The target was bacterial uS8, an RNA-binding protein of the small ribosomal subunit. Its sequence was: MVTDPIADFLTRLQNAFKADKESVEILNSAITRAIADVLLREGYIGESSKDKKGSTFTVALSYKSGRPTIVGAKRISKPSRRVYLGVRDIKPVKSGHGLLVLSTPDGIMTGKEARQKHTGGEVLFEIW

The site combined a patch of strands with neighboring loops. The starting design was a 66-residue minibinder: HINLSPAEKEIALAILRRRQAQLRAELVRLSGTGGSKARQRMLIRTIKALRRLARQLTEELQEEAQ

Folding the sequences together gives this model.
Amino acid sequence: MVTDPIADFLTRLQNAFKADKESVEILNSAITRAIADVLLREGYIGESSKDKKGSTFTVALSYKSGRPTIVGAKRISKPSRRVYLGVRDIKPVKSGHGLLVLSTPDGIMTGKEARQKHTGGEVLFEIW
Amino acid sequence: HINLSPAEKEIALAILRRRQAQLRAELVRLSGTGGSKARQRMLIRTIKALRRLARQLTEELQEEAQ
Repeated sequence: MVTDPIADFLTRLQNAFKADKESVEILNSAITRAIADVLLREGYIGESSKDKKGSTFTVALSYKSGRPTIVGAKRISKPSRRVYLGVRDIKPVKSGHGLLVLSTPDGIMTGKEARQKHTGGEVLFEIW
Repeated sequence: HINLSPAEKEIALAILRRRQAQLRAELVRLSGTGGSKARQRMLIRTIKALRRLARQLTEELQEEAQ
């Protein structure tokens, strides 16, 4: 049983990019699907398989100019220790250099979106 | 070096990016339905060839910008 499905998702993405894959299997849950939707709209991954009932779903990887879109990831809030930020503490990331992802009362979103909506939340992870 | 102008290389990169996305979407669809393994292997080979070309064009554009 996976104790941190978000960390597992990030690890699978990093490993798949390092192995020069074109797709990767992700454990199927509401949170992993929501994160995949965020990463898709932000251009870090491609579309996912439509099978909503399997234990996993397949995610297409995305490459920019032939290079991985994700080169690193940092899990921030963990089940053993949650990390929350208020809107004032959500710092902007450099354009094209990273993405911060939060869980907010209004759903899973980027740090930029959370600032625009004037909401804080649980800081899930950062990618670059 | 590929015999295209910088503007033509940018157009080619846009086309290659779009085509790779289309083929990756097809690969995901085939994976989800248990589709032909031979077709999946061919898609993977094709996507990788397109990615290598995109990398080469990107490197050439960077060199030309110096």

Binder helix 1 lay across target S48, S49, T58 and A60, and helix 2 ran past target D20, S65 and G66. Both helices reached target E22 and Y63. All structures and binding effects described here were predicted by computation, and none was measured.

## Mutant 1: Q62E

Binder Q62, on helix 2, had no persistent target contact. When Q62E was applied, predicted binding stayed flat. E62 formed a salt bridge with target R67, perhaps too exposed to water to add much. The starting design remained the current lead.

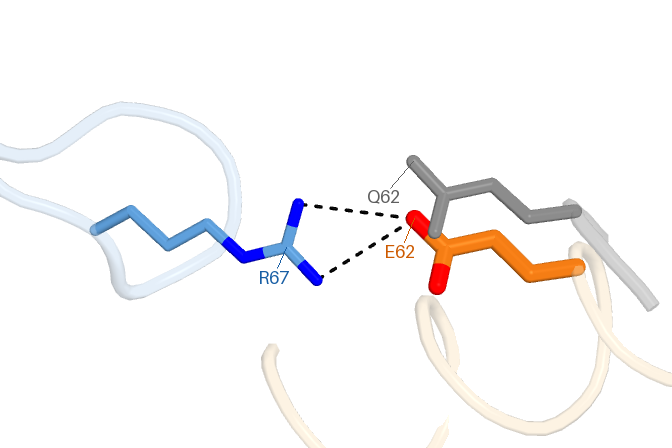
Q62E near target R67, with the old side chain gray, the new one orange and target residues blue. Here and below, any dashes link polar atoms that lie close in one sampled model; the discussion ignores those that don't recur across predictions.

## Mutant 2: I47Y

Binder I47, on helix 2, rested against target E22. The I47Y mutant's predicted affinity sank below the current lead's. No reliable pose emerged, possibly because the ring was too bulky, and I47 stayed.

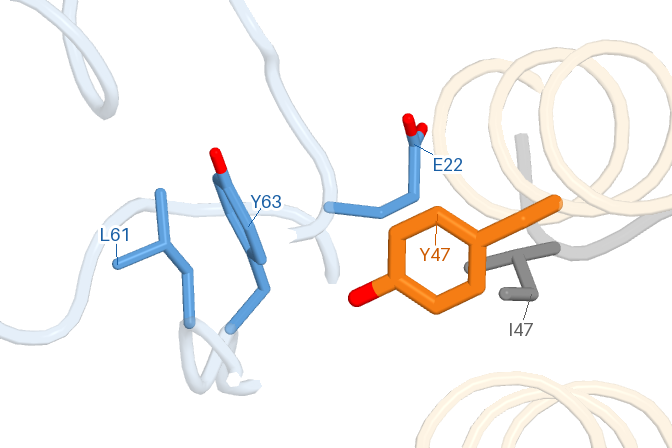
I47Y with target E22, L61 and Y63.

## Mutant 3: S31Q and Q62E

Binder S31, on helix 1, grazed target T58, while Q62 had no stable partner. Computed binding for S31Q with Q62E showed a gain, and this mutant became the current lead. Q31 hydrogen-bonded to target S23, and E62 paired with target R67. Since Q62E alone was neutral, the larger side chain at 31 probably helped, by itself or together with E62.

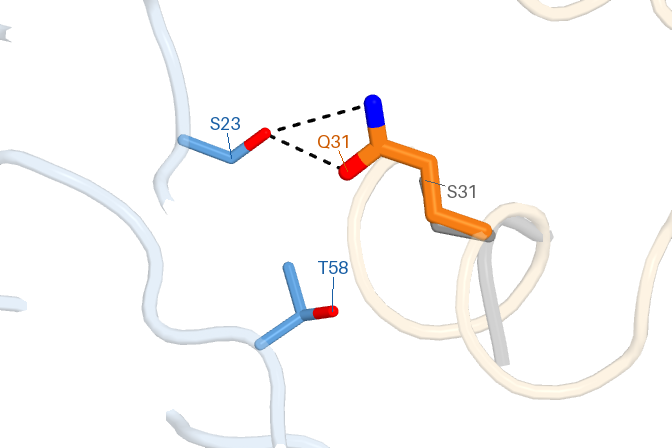
S31Q with target S23 and T58.

## Mutant 4: L27M

Binder L27, on helix 1, lightly touched target E22 and S23. L27M was predicted to disfavor binding and was dropped. The complex could not be modelled with confidence; leucine's compact branching may have fitted better than a longer side chain.

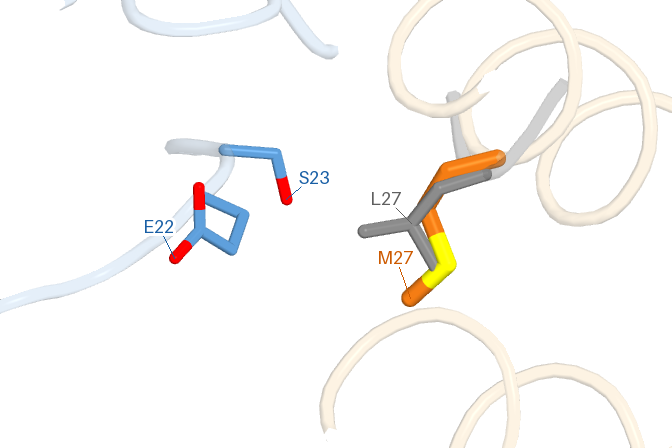
L27M overlaid on the earlier pose, beside target E22 and S23.

## Mutant 5: R51Y

Binder R51, on helix 2, formed salt bridges with target D20 and E22 and leaned on Y63 and G66. With R51Y applied, predicted binding went down sharply, so R51 stayed. There was no dependable pose, presumably because neutral tyrosine could not bridge the acidic side chains.

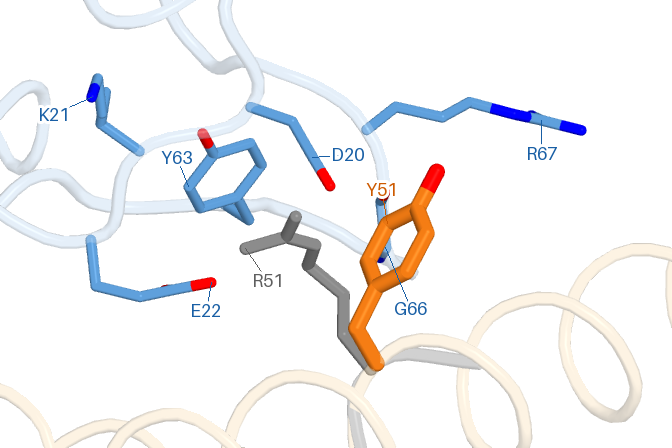
R51Y overlaid on the earlier pose, among target D20, E22, Y63 and G66.

## Mutant 6: R24K

Binder R24, on helix 1, made a salt bridge with target E22 and lay against Y63. The R24K mutant's expected affinity fell below the current lead's, and it was set aside. Its placement was uncertain. Lysine kept the charge, suggesting that arginine's reach and flat guanidinium group mattered too.

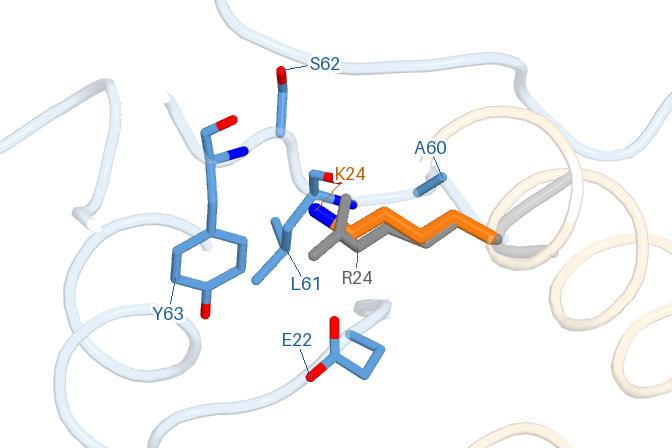
R24K overlaid on the earlier pose, near target E22, L61 and Y63.

## Mutant 7: G32R

Binder G32, on helix 1, just reached target S49. For G32R, the binding prediction was a loss relative to the current lead, and glycine stayed. No clear pose was found; a long side chain may have crowded the target loop.

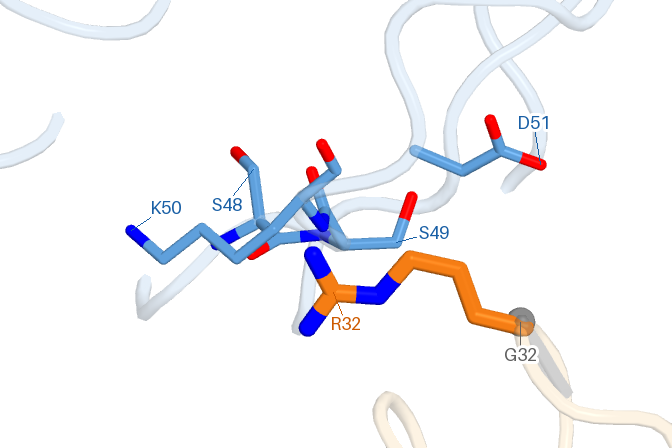
G32R overlaid on the earlier pose, beside target S48, S49, K50 and D51.

## Mutant 8: R24M and K48V

Binder R24 engaged target E22 and Y63, while K48, on helix 2, held target D20 through a salt bridge and a backbone hydrogen bond. Together, R24M and K48V strongly disfavored modelled binding, and neither was kept. The pose was unresolved. Removing positive charges opposite the acidic loop was the likely cause, though their shares could not be separated.

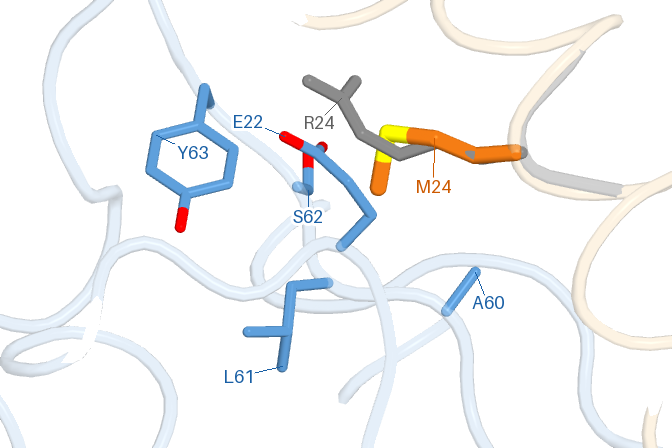
R24M overlaid on the earlier pose, near target E22, L61 and Y63.

## Mutant 9: R55K

Binder R55, on helix 2, hydrogen-bonded to the backbone of target G66. When R55K was applied, predicted binding held about level, so R55 remained. K55 only brushed target S65 and G66, but binder R51 gained a hydrogen bond to target Y63, which may have compensated.

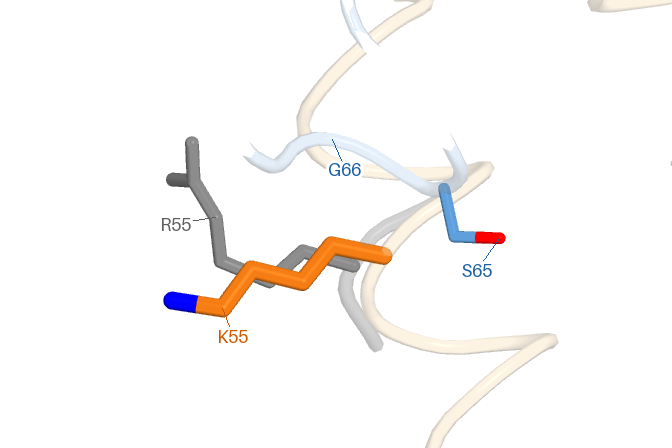
R55K with target S65 and G66.

## Mutant 10: V28T

Binder V28, on helix 1, nestled against target S48, S49, T58 and A60. The V28T mutant's computed affinity sank far below the current lead's, and valine stayed. No trustworthy pose emerged. Threonine has nearly valine's shape, so burying its hydroxyl in place of a methyl group was probably the cost.

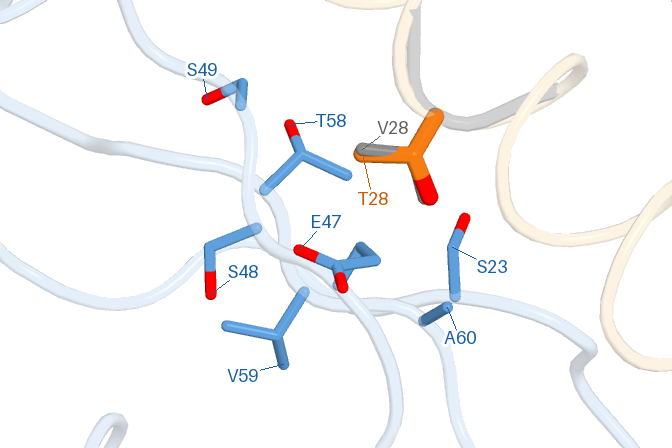
V28T overlaid on the earlier pose, against target S48, S49, T58 and A60.

## Mutant 11: A25R and K48R

Binder A25, on helix 1, had no lasting target contact, and K48 held target D20. Predicted binding for A25R with K48R showed a loss, and both were dropped. R25 lay against target E47, while R48 kept the backbone hydrogen bond to D20 but lost the salt bridge. That loss may have outweighed new contacts, including binder Q31 with target T58 and binder R51 with the D20 backbone, but neither mutation was tested alone.

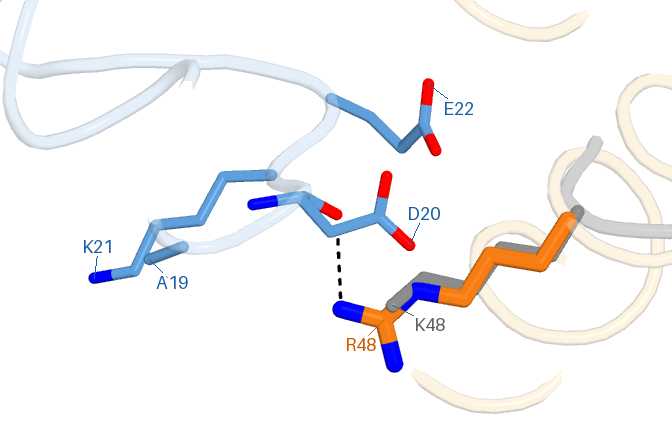
K48R with target A19, D20, K21 and E22.

## Mutant 12: L27F

Binder L27 skimmed target E22 and S23. L27F disfavored computed binding and was not kept. The ring pressed against E22, and binder R51 and T58 gained hydrogen bonds to the target backbone. However, binder V28 lost target S48, and K48 lost its bonds to target D20, suggesting that the bulk shifted the interface.

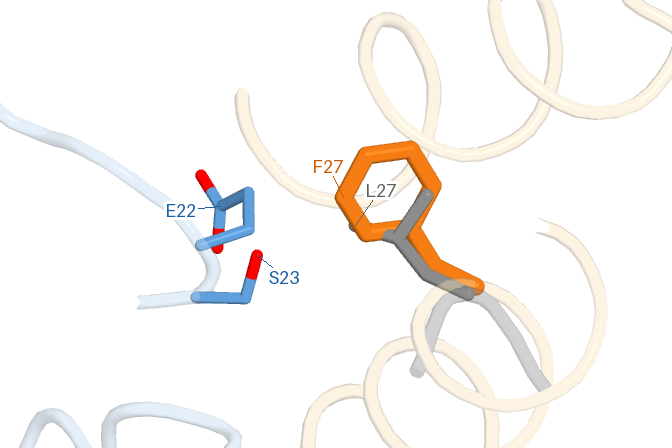
L27F with target E22 and S23.

## Mutant 13: L13I

Binder L13, on helix 1, made no consistent target contact. With L13I applied, predicted binding went up, and this mutant became the current lead. I13 grazed target S65, and binder R24 settled against target E22. These small changes did not fully explain the gain.

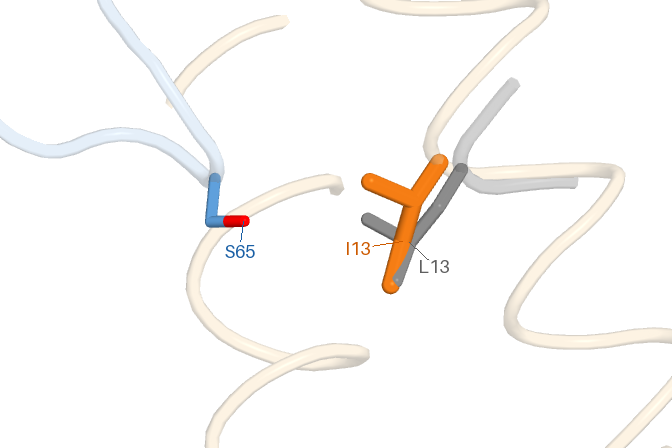
L13I with target S65.

## Mutant 14: R17D

Binder R17, on helix 1, hydrogen-bonded to the backbone of target Y63 and lay against K64. The R17D mutant's predicted affinity rose far above that of the current lead, which it replaced. D17 kept the K64 contact and hydrogen-bonded to the backbone of target S65. Reversing the charge beside a lysine probably turned repulsion into attraction.

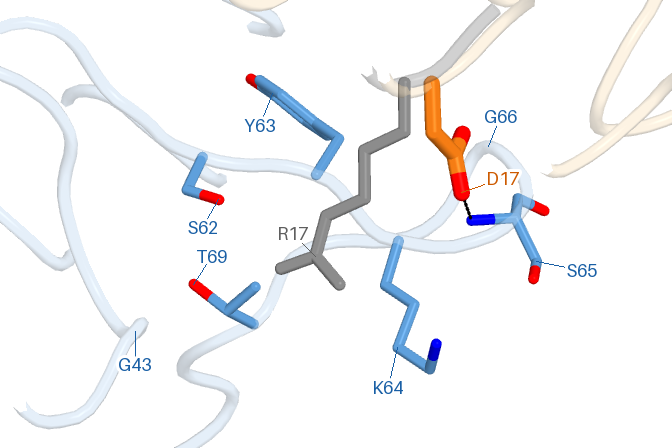
R17D with target Y63, K64 and S65.

## Mutant 15: A54L

Binder A54, on helix 2, made glancing contact with target S65 and G66. For A54L, modelled binding showed a loss against the current lead, so alanine stayed. L54 pressed on S65, and binder R24 added contacts with target A60 and L61. These additions did not account for the decline.

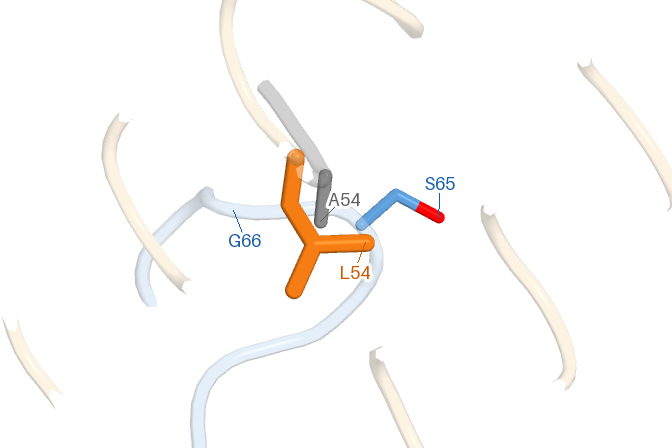
A54L with target S65 and G66.

## Mutant 16: R51Y

In the current lead, binder R51 still engaged target D20, E22, Y63 and G66, and also hydrogen-bonded to the D20 backbone. R51Y again strongly disfavored predicted binding and was discarded. The lack of a reliable pose was consistent with a continuing need for positive charge here.

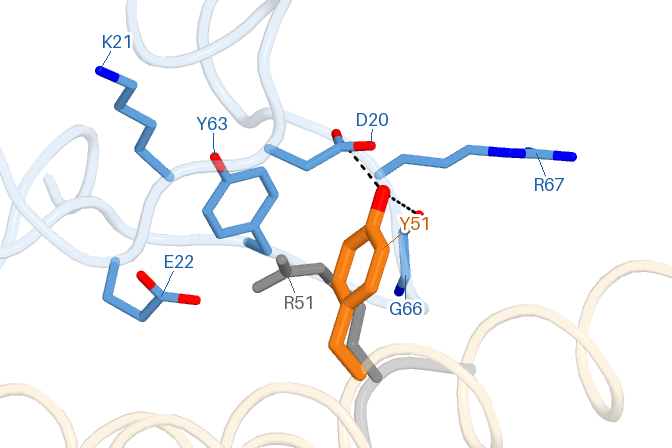
R51Y with target D20, E22, Y63 and G66.

## Mutant 17: Q31T

Binder Q31 hydrogen-bonded to target S23. When Q31T was applied, expected binding stayed about flat, and Q31 was retained. T31 lost that bond and only brushed target T58, suggesting that the bond was dispensable in this background.

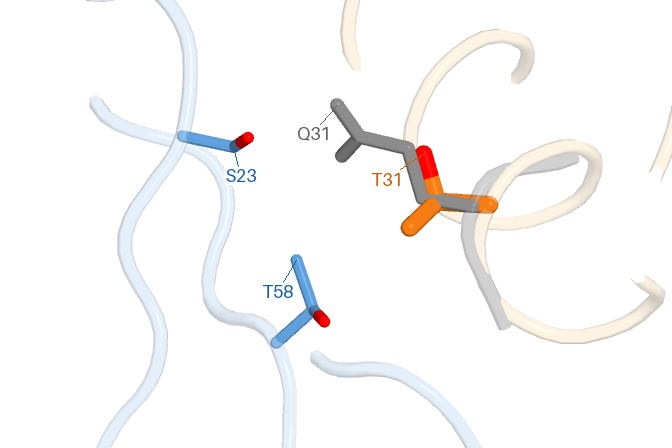
Q31T with target S23 and T58.

## Mutant 18: R24M and I44M

Binder R24 paired with target E22 and touched Y63, while I44, on helix 2, rested on E22. With R24M and I44M, predicted affinity fell far below the current lead's, and both were rejected. The methionines only grazed E22, with M24 also brushing target L61, and binder V28 lost target S48, S49 and T58. New contacts from binder K48, A54 and R55 did not compensate. Losing R24 may have loosened helix 1, though I44M could have contributed.

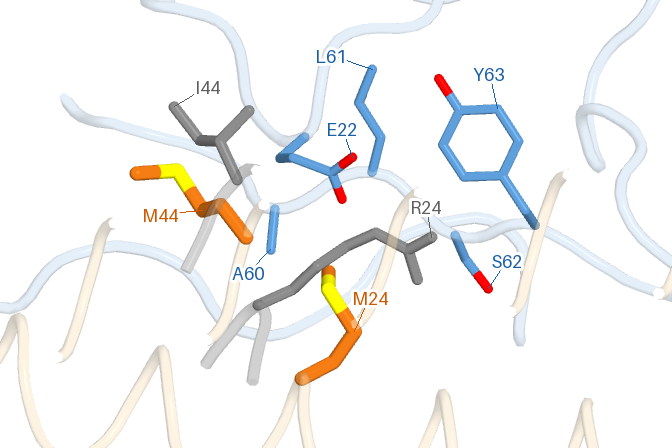
R24M and I44M with target E22, L61 and Y63.

## The final design

The best design was mutant 14, carrying L13I, R17D, S31Q and Q62E. It had a confidently modelled interface and was predicted to bind far better than the start: HINLSPAEKEIAIAILDRRQAQLRAELVRLQGTGGSKARQRMLIRTIKALRRLARQLTEELEEEAQ

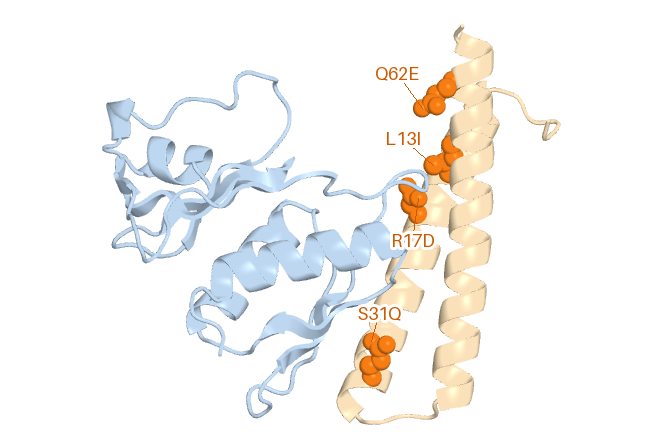
The final complex, with the target pale blue, the binder pale orange and side chains changed from the start as orange spheres.

The predictions favored positive charge facing target D20 and E22, supplied by arginines at binder 24 and 51 and, on less direct evidence, lysine at 48. Aliphatic binder residues L27, I44 and I47 surrounded E22, while small, nonpolar V28 sat against target S48, S49, T58 and A60. Along target K64 and S65, they favored aspartate over arginine at binder 17 and isoleucine over leucine at 13. Binder Q31 and E62 helped as a pair, although threonine at 31 was tolerated, as was lysine at 55.

The predictions argued against replacing binder R24 even with lysine, putting aromatic rings at 27, 47 or 51, introducing a hydroxyl at 28, or lengthening the side chains at 27, 32 and 54.